Researcher: How does a nanobody grip a surface that mixes greasy and aromatic side chains with a glycine-rich loop offering mostly backbone? That is the problem posed by this site on a carrier domain-containing protein from Eubacteriales.

The target sequence is: MEEKIKKIVQMALEEVNEDADEVIEYGENTALFGKGEGMDSFSFVTLISNIEEQIQEQFGKEVYLVSDQVYEKKYNPFATIGSLEKYIAEQVQEEA

The starting nanobody is: EVQLVESGGGLVQAGGSLRLSCVASGIKGPLDWTAWYRQPPGNERDWVATIFLTTPTYADSVKGRFTVSRDNAKNTLYLQMNSLEPEDTATYYCWDIKYEIWGQGTLVTVSS

The two are predicted to dock like this:
Amino acid sequence: MEEKIKKIVQMALEEVNEDADEVIEYGENTALFGKGEGMDSFSFVTLISNIEEQIQEQFGKEVYLVSDQVYEKKYNPFATIGSLEKYIAEQVQEEA
Amino acid sequence: EVQLVESGGGLVQAGGSLRLSCVASGIKGPLDWTAWYRQPPGNERDWVATIFLTTPTYADSVKGRFTVSRDNAKNTLYLQMNSLEPEDTATYYCWDIKYEIWGQGTLVTVSS
């Protein structure tokens, strides 16, 4: 599961980077979307959509990474690639 | 430095309306992902509404009564509150997820 998630995120990021003005390289601690850093909001939405599509294809599960659960946390799980991957793992496990 | 400042709170009778504002300063670019929360007296902070890019979402308790909107030219987020009930009494806060900052809050009191 962890290896599939890392590959999904890497592939989704590579796809977004093809059209990006500023490329974000894959890395666990890489800033993704937080503290006013990382990708712009439209690139972020594209990334999330690509990931959700791959989760459906690879795990057969329909997850929504931007949901009420995010707002209840009062913090941003999307701040780094690593935090995003951990959040994805939690959501895939809960959708069972 | 980035700051959010809420305003527009006050005392209103049940069934009434209020419009809250959240003004941002020190930001680069628009408020793309900003939310309203509220904290009733003696209770935990609850999510109320979010606007992400152009798409609003609402907590079930406020759907159909509250409307969130944004004016990017003024760096301002709005919460239009209609059909207010005493249960809506709370301190209302705005939160921006990308900058990870809170405003100081504005008090709304709804009398019966």

Modeller: It has to cover the nonpolar groups while finding partners for the polar ones it buries. The structures and outcomes here are all predictions, with no measured affinities behind them. Numbering runs sequentially along each chain, not by an antibody scheme.

Researcher: The first step makes D32R, T50M and K98R in the binder. D32 hydrogen-bonds to target S41, T50 touches target Y71, and K98 lies along target F33 and G36, bonding to the loop's backbone. What happens?

Modeller: The predicted effect is strongly negative, so the start remains the best design so far. No reliable pose emerges. Arginine may be too long to replace the aspartate beside target S41, but the substitutions cannot be separated.

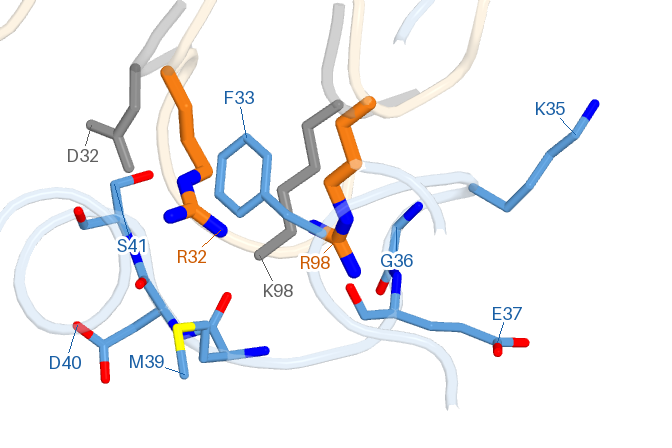
Binder K98R and D32R laid onto the earlier pose near target F33, G36 and S41, with old side chains gray, new ones orange and target residues blue. Each close-up shows one of several predicted models, with close polar atoms joined by dashes; only those that persist from model to model count as bonds in the text.

Researcher: What about L53I with I97N? Binder L53 rests on target F42 and V45, and binder I97 on target N76.

Modeller: The pair has a negative predicted effect and is dropped. The binder's placement is uncertain. Isoleucine branches closer to the backbone than leucine, and asparagine gives up nonpolar surface, so either could loosen the packing.

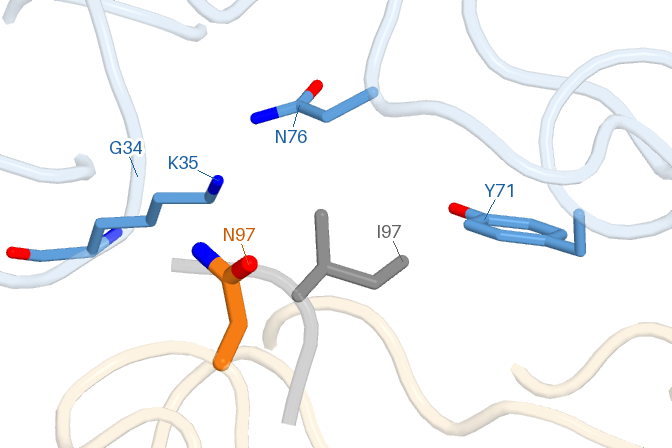
Binder I97N near target Y71 and N76.

Researcher: Next come D32E, F52Y and L53Y. Binder D32 bonds to target S41, while binder F52 and L53 together cover target F42, F44, V45 and V66.

Modeller: The predicted effect is neutral, and the start stays. E32 reaches target D40 and bonds to the backbone of target S41. Y52 keeps the phenylalanine's partners, and Y53 adds target S41. Similar chemistry appears to do much the same job.

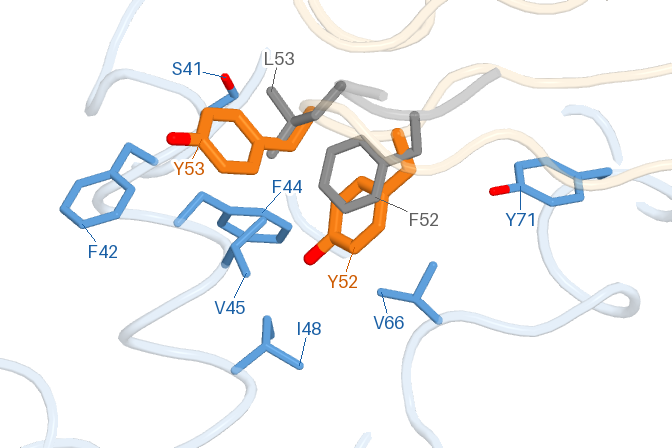
Binder F52Y and L53Y beside target S41, F42, F44 and V45.

Researcher: And W33F with K98Y? Binder W33 spans target F33, F44, V66, Y71 and F78, and binder K98 follows the glycine-rich loop.

Modeller: This comes out about even in the predictions and is not kept. Binder F33 holds target F33 and F44, trading its other partners for target S41 and V45, while binder W95 picks up target Y71. Y98 retains the backbone pairing with target K35 and G36, which needs no particular side chain. Gains and losses may cancel.

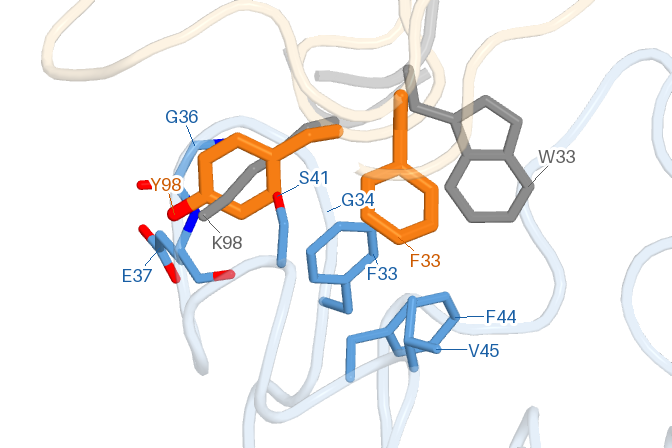
Binder K98Y and W33F near target F33, G36, E37 and F44.

Researcher: Take L53G, Y99F and E100I. Binder L53 touches target F42 and V45, binder Y99 touches target G36, and binder E100 forms a salt bridge with target K35.

Modeller: A large negative effect is predicted, and the start stands. With no dependable pose, I can only infer a cause: glycine removes a packing side chain, and isoleucine cannot pair with lysine's charge.

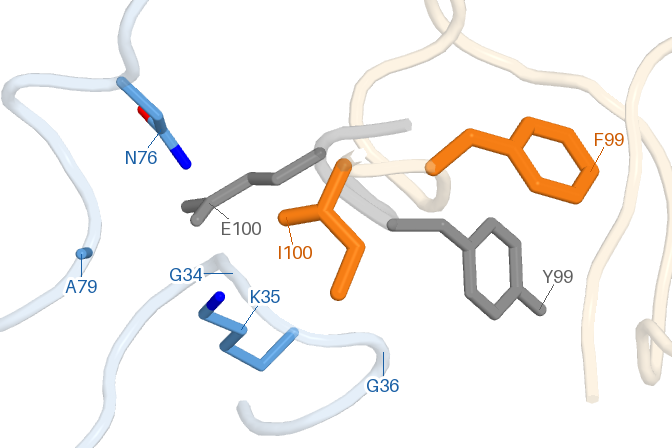
Binder E100I and Y99F laid onto the earlier pose near target K35, G36 and N76.

Researcher: How do L53Y, I97R and Y99Q fare? The old residues meet target F42 and V45, target N76, and target G36, respectively.

Modeller: Their predicted effect is negative, so they are discarded. The complex is poorly defined. L53Y was tolerated in other company, which points tentatively to the polar replacements in the binder's CDR3 loop.

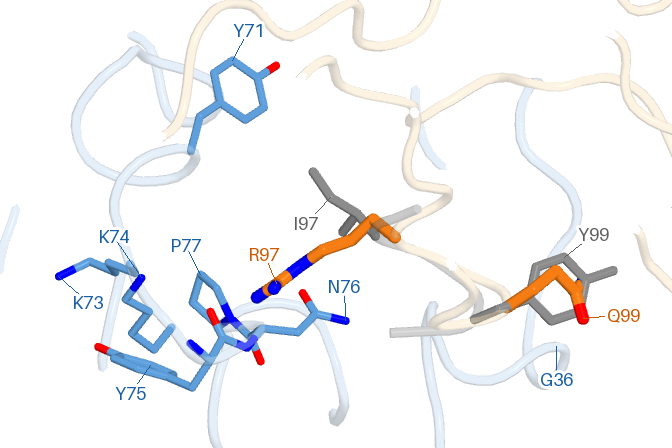
Binder I97R and Y99Q near target G36, Y71 and N76.

Researcher: Now G29S, W33F and I97L. Binder G29 has no stable contact, W33 sits among the target's aromatic rings, and I97 touches target N76.

Modeller: The prediction is essentially unchanged, and the start remains. S29 finds no partner. Binder F33 meets target F33, S41 and F44, while L97 touches target F78 and bonds through its backbone to target N76. Another aliphatic residue seems acceptable at 97.

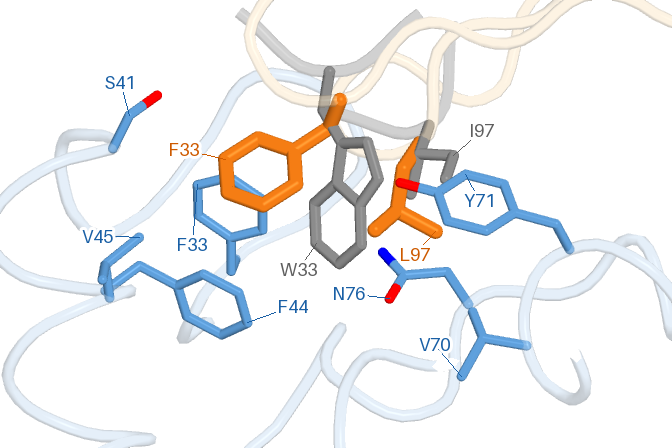
Binder W33F and I97L near target F33, F44, Y71 and N76.

Researcher: What of T50V, F52W, W95L and K98F? Binder T50 touches target Y71, F52 covers target F44, V45 and V66, W95 lacks a regular partner, and K98 bonds to the target loop.

Modeller: Negative is the predicted effect here, and none is carried forward. No trustworthy pose results. Tryptophan might crowd position 52, but there are no contacts to settle the cause.

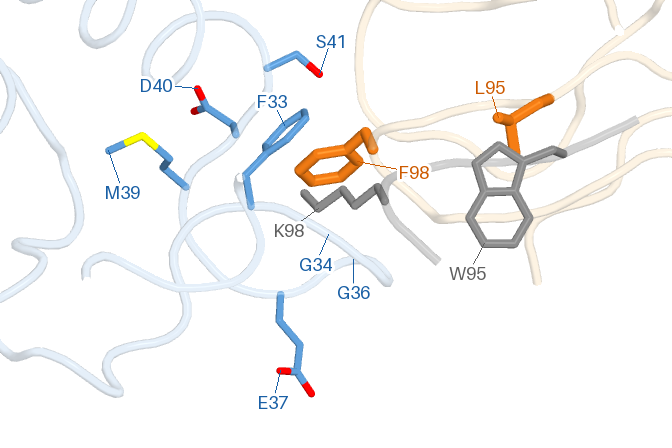
Binder K98F and W95L near target F33, G36 and M39.

Researcher: Consider W33Y, L53V, I97R and Y99G. Binder W33 and L53 cover the target's nonpolar patch, I97 meets target N76, and Y99 meets target G36.

Modeller: The predicted effect is heavily negative, leaving the start in place. The binder finds no convincing position. Smaller residues at 53 and 99 may lose packing, and arginine at 97 may bring a charge where it is hard to satisfy.

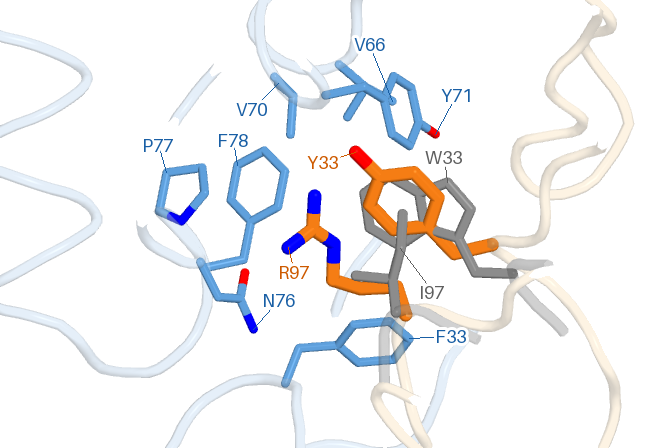
Binder W33Y and I97R near target F33, V66, Y71 and N76.

Researcher: Then G29W and K98R. Binder G29 makes no lasting contact, and K98 bonds to the backbone of target K35, G36 and M39.

Modeller: The predicted effect is positive, and this becomes the best design so far. W29 lies against target M39 and D40. R98 keeps the lysine's bonds and adds one to the backbone of target E37. A broad ring covering unused surface and a guanidinium group with more hydrogen-bond donors could both help. K98R was also in the first step, so it is no guarantee by itself.

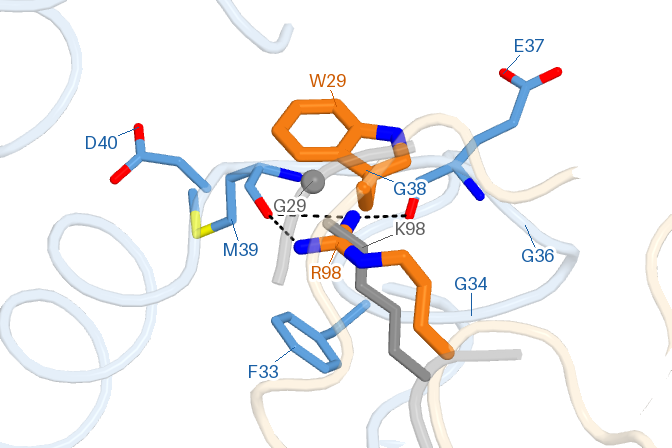
Binder K98R and G29W beside target G36, E37, M39 and D40.

Researcher: On that design, what do D32Y, Y58V and Y99W do? Binder D32 bonds to target S41, Y58 has no consistent contact, and Y99 touches target G36.

Modeller: They have a negative predicted effect and are set aside. Y32 still touches target S41 but loses the hydrogen bond. W99 adds target K35, yet binder W33 and I97 lose target F33, and binder R45 loses its backbone bond to target K74. The larger rings may disturb how the binder sits.

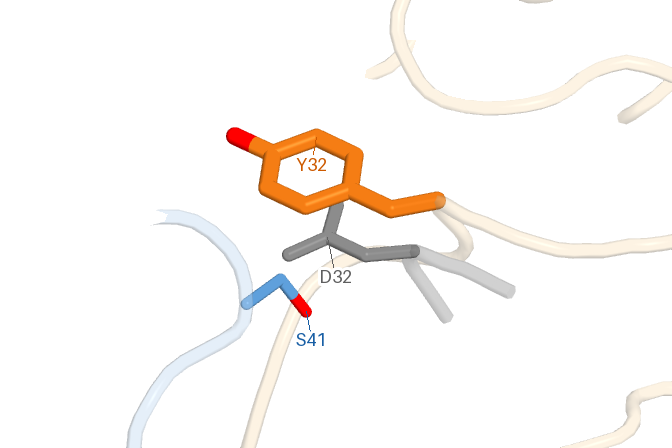
Binder D32Y beside target S41.

Researcher: Next are Y58F, I97T, R98Y and Y99W. Binder Y58 is without a partner, I97 touches target F33 and N76, and R98 and Y99 lie along the target loop.

Modeller: The predicted effect is sharply negative, so the G29W and K98R design stays. The pose is unresolved. Reduced nonpolar packing at 97 and loss of arginine's donors are plausible causes, though neither is isolated.

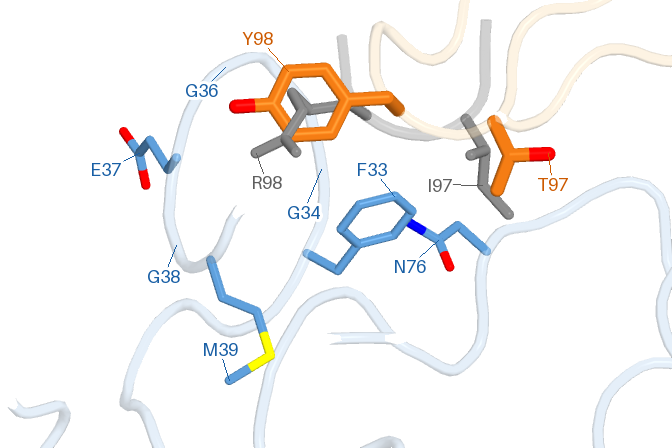
Binder R98Y and I97T near target F33, G36, E37 and N76.

Researcher: And T50L with R98L? Binder T50 touches target Y71, and R98 bonds to the backbone of target K35, G36, E37 and M39.

Modeller: The predictions show a large negative effect, and both are rejected. No clear pose forms. Leucine's side chain cannot donate hydrogen bonds to the loop, and it may also fit poorly against target Y71.

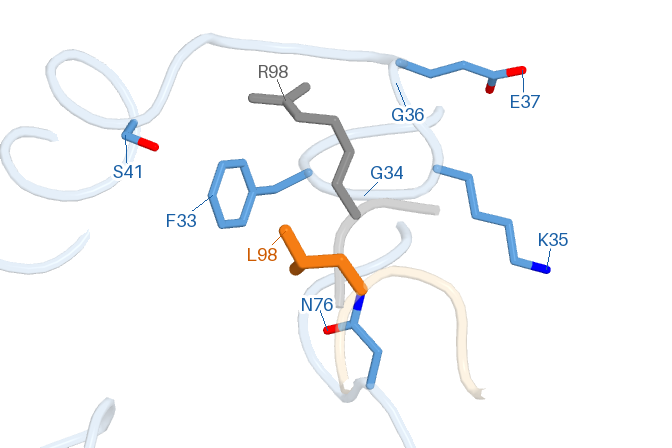
Binder R98L near target F33, G36 and E37.

Researcher: What about W33F, T50F, F52E and E100S? Binder W33 sits in the aromatic cluster and bonds to target Y71, which T50 also touches. Binder F52 covers target F44 and V45, and E100 bonds to target N76.

Modeller: The predicted effect is strongly positive, giving a new best design so far. The pose shifts. Binder F33 contacts target F33, F44 and V66, F50 lies on target D68 and Y71, and E52 hydrogen-bonds to target Y71. Binder A35, Y37 and W47 gain target Y71, K74 and E72, respectively. S100 only grazes target N76, and R98 loses its backbone pairing with target K35 and G36. The gain may come from enclosing target Y71 with a ring and a polar partner. W33F appeared in two neutral steps, so the combination probably matters.

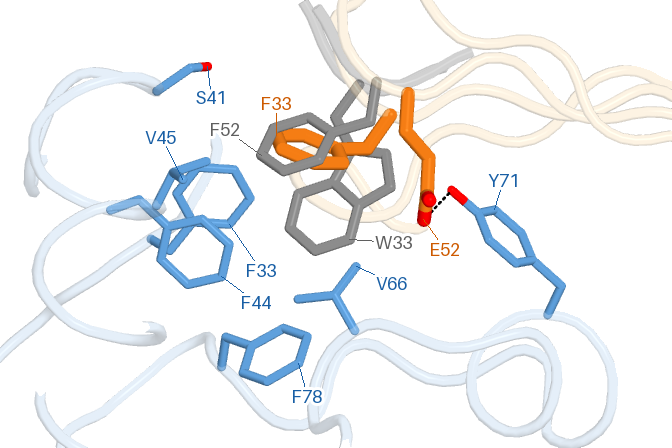
Binder W33F and F52E near target F33, F44, V66 and Y71.

Researcher: From there, take D32A, F50L and E52D. Binder D32 bonds to target S41, F50 covers target D68 and Y71, and E52 bonds to that tyrosine.

Modeller: Here the predicted effect is markedly negative, and none is kept. A32 scarcely reaches target S41, L50 keeps only target Y71, and D52 has no stable partner. Binder W47 also loses target Y71 and E72. Each replacement is smaller, and aspartate seems too short for glutamate's bond.

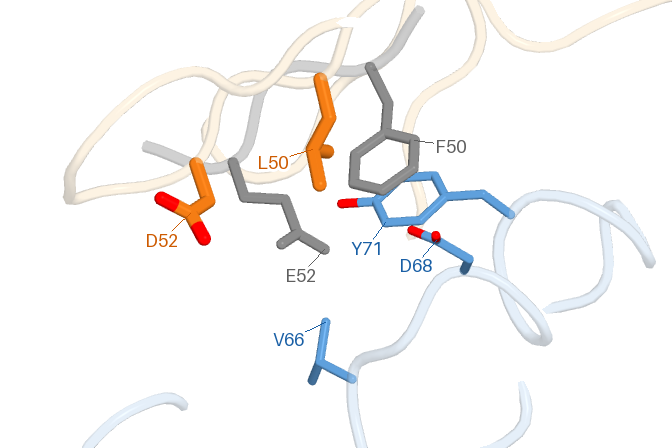
Binder F50L and E52D near target V66, D68 and Y71.

Researcher: How about K28Y, W29H and R98Y? Binder K28 bonds to the backbone of target G36, W29 covers target K35, M39 and D40, and R98 bonds to target G34, M39 and N76.

Modeller: That has a negative predicted effect, so the best design so far is unchanged. Y28 merely brushes the loop, and H29 touches target F33 instead. Y98 pairs with the backbone of target K35 but lacks arginine's bonds. Tyrosine at 98 was tolerated earlier, so the cost may be cumulative.

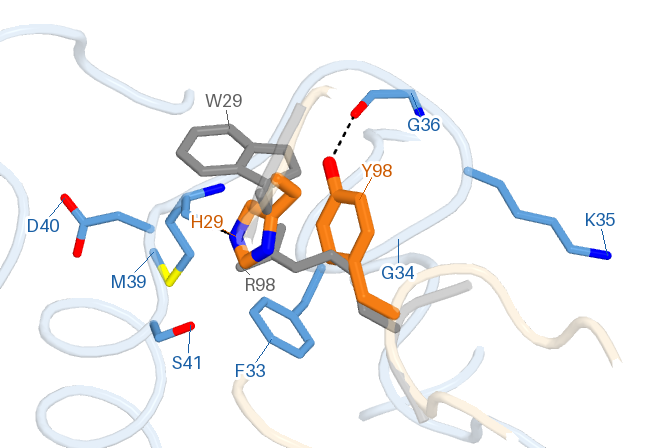
Binder R98Y and W29H near target F33, K35, M39 and D40.

Researcher: And P30G, L53F and T54D? Binder P30 and T54 make no steady contact, and L53 now only skims target S41 and V45.

Modeller: A positive effect is predicted, and all three are kept. F53 settles onto target S41 and V45, and R98 gains a hydrogen bond to target S41. The larger ring plausibly closes a gap, although G30 and D54, still without partners, could act through loop shape.

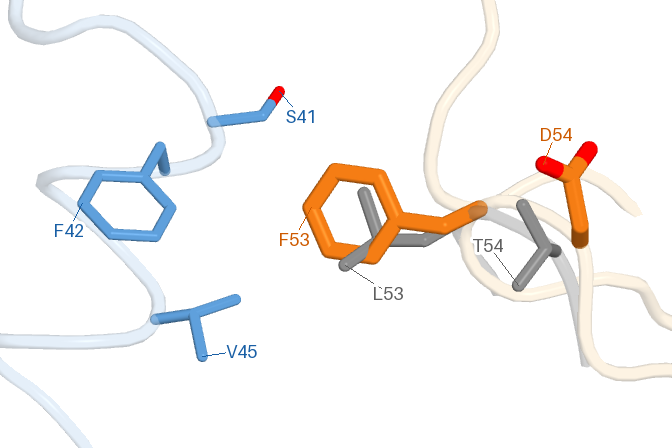
Binder L53F and T54D near target S41, F42 and V45.

Researcher: Which design is best overall?

Modeller: That one, with G29W, P30G, W33F, T50F, F52E, L53F, T54D, K98R and E100S. It is predicted to be far better than the start, with a confidently modelled interface.

Its sequence is: EVQLVESGGGLVQAGGSLRLSCVASGIKWGLDFTAWYRQPPGNERDWVAFIEFDTPTYADSVKGRFTVSRDNAKNTLYLQMNSLEPEDTATYYCWDIRYSIWGQGTLVTVSS

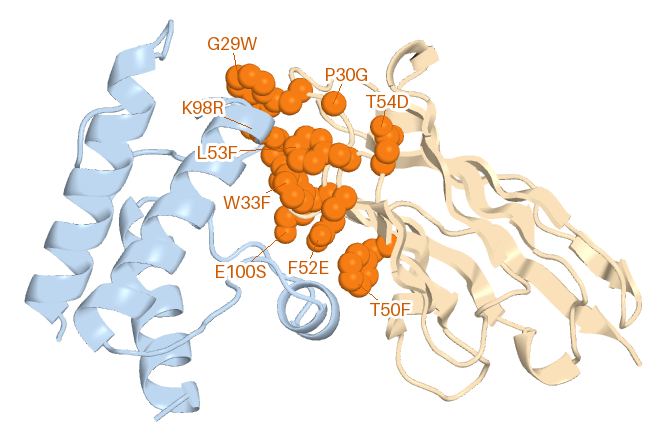
The whole final complex, with the target pale blue, the binder pale orange and side chains that differ from the start as orange spheres.

Researcher: So what does this target want from a binder?

Modeller: The predictions favor surrounding target Y71 with aromatic residues at binder positions 37, 47, 50 and 95, an aliphatic residue at 97, and a glutamate at 52 long enough to hydrogen-bond to it. They favor phenylalanine at binder 33 and 53 for the patch around target F44 and V45. The glycine-rich loop is best served by a broad ring at binder 29 and arginine's donors at 98, with an acid at binder 32 for target S41.

They disfavor polar residues at binder 97, small or beta-branched ones at 53, flexible aliphatic ones at 50, and replacing Y99. Since substitutions always came in groups, these preferences are inferences about combinations.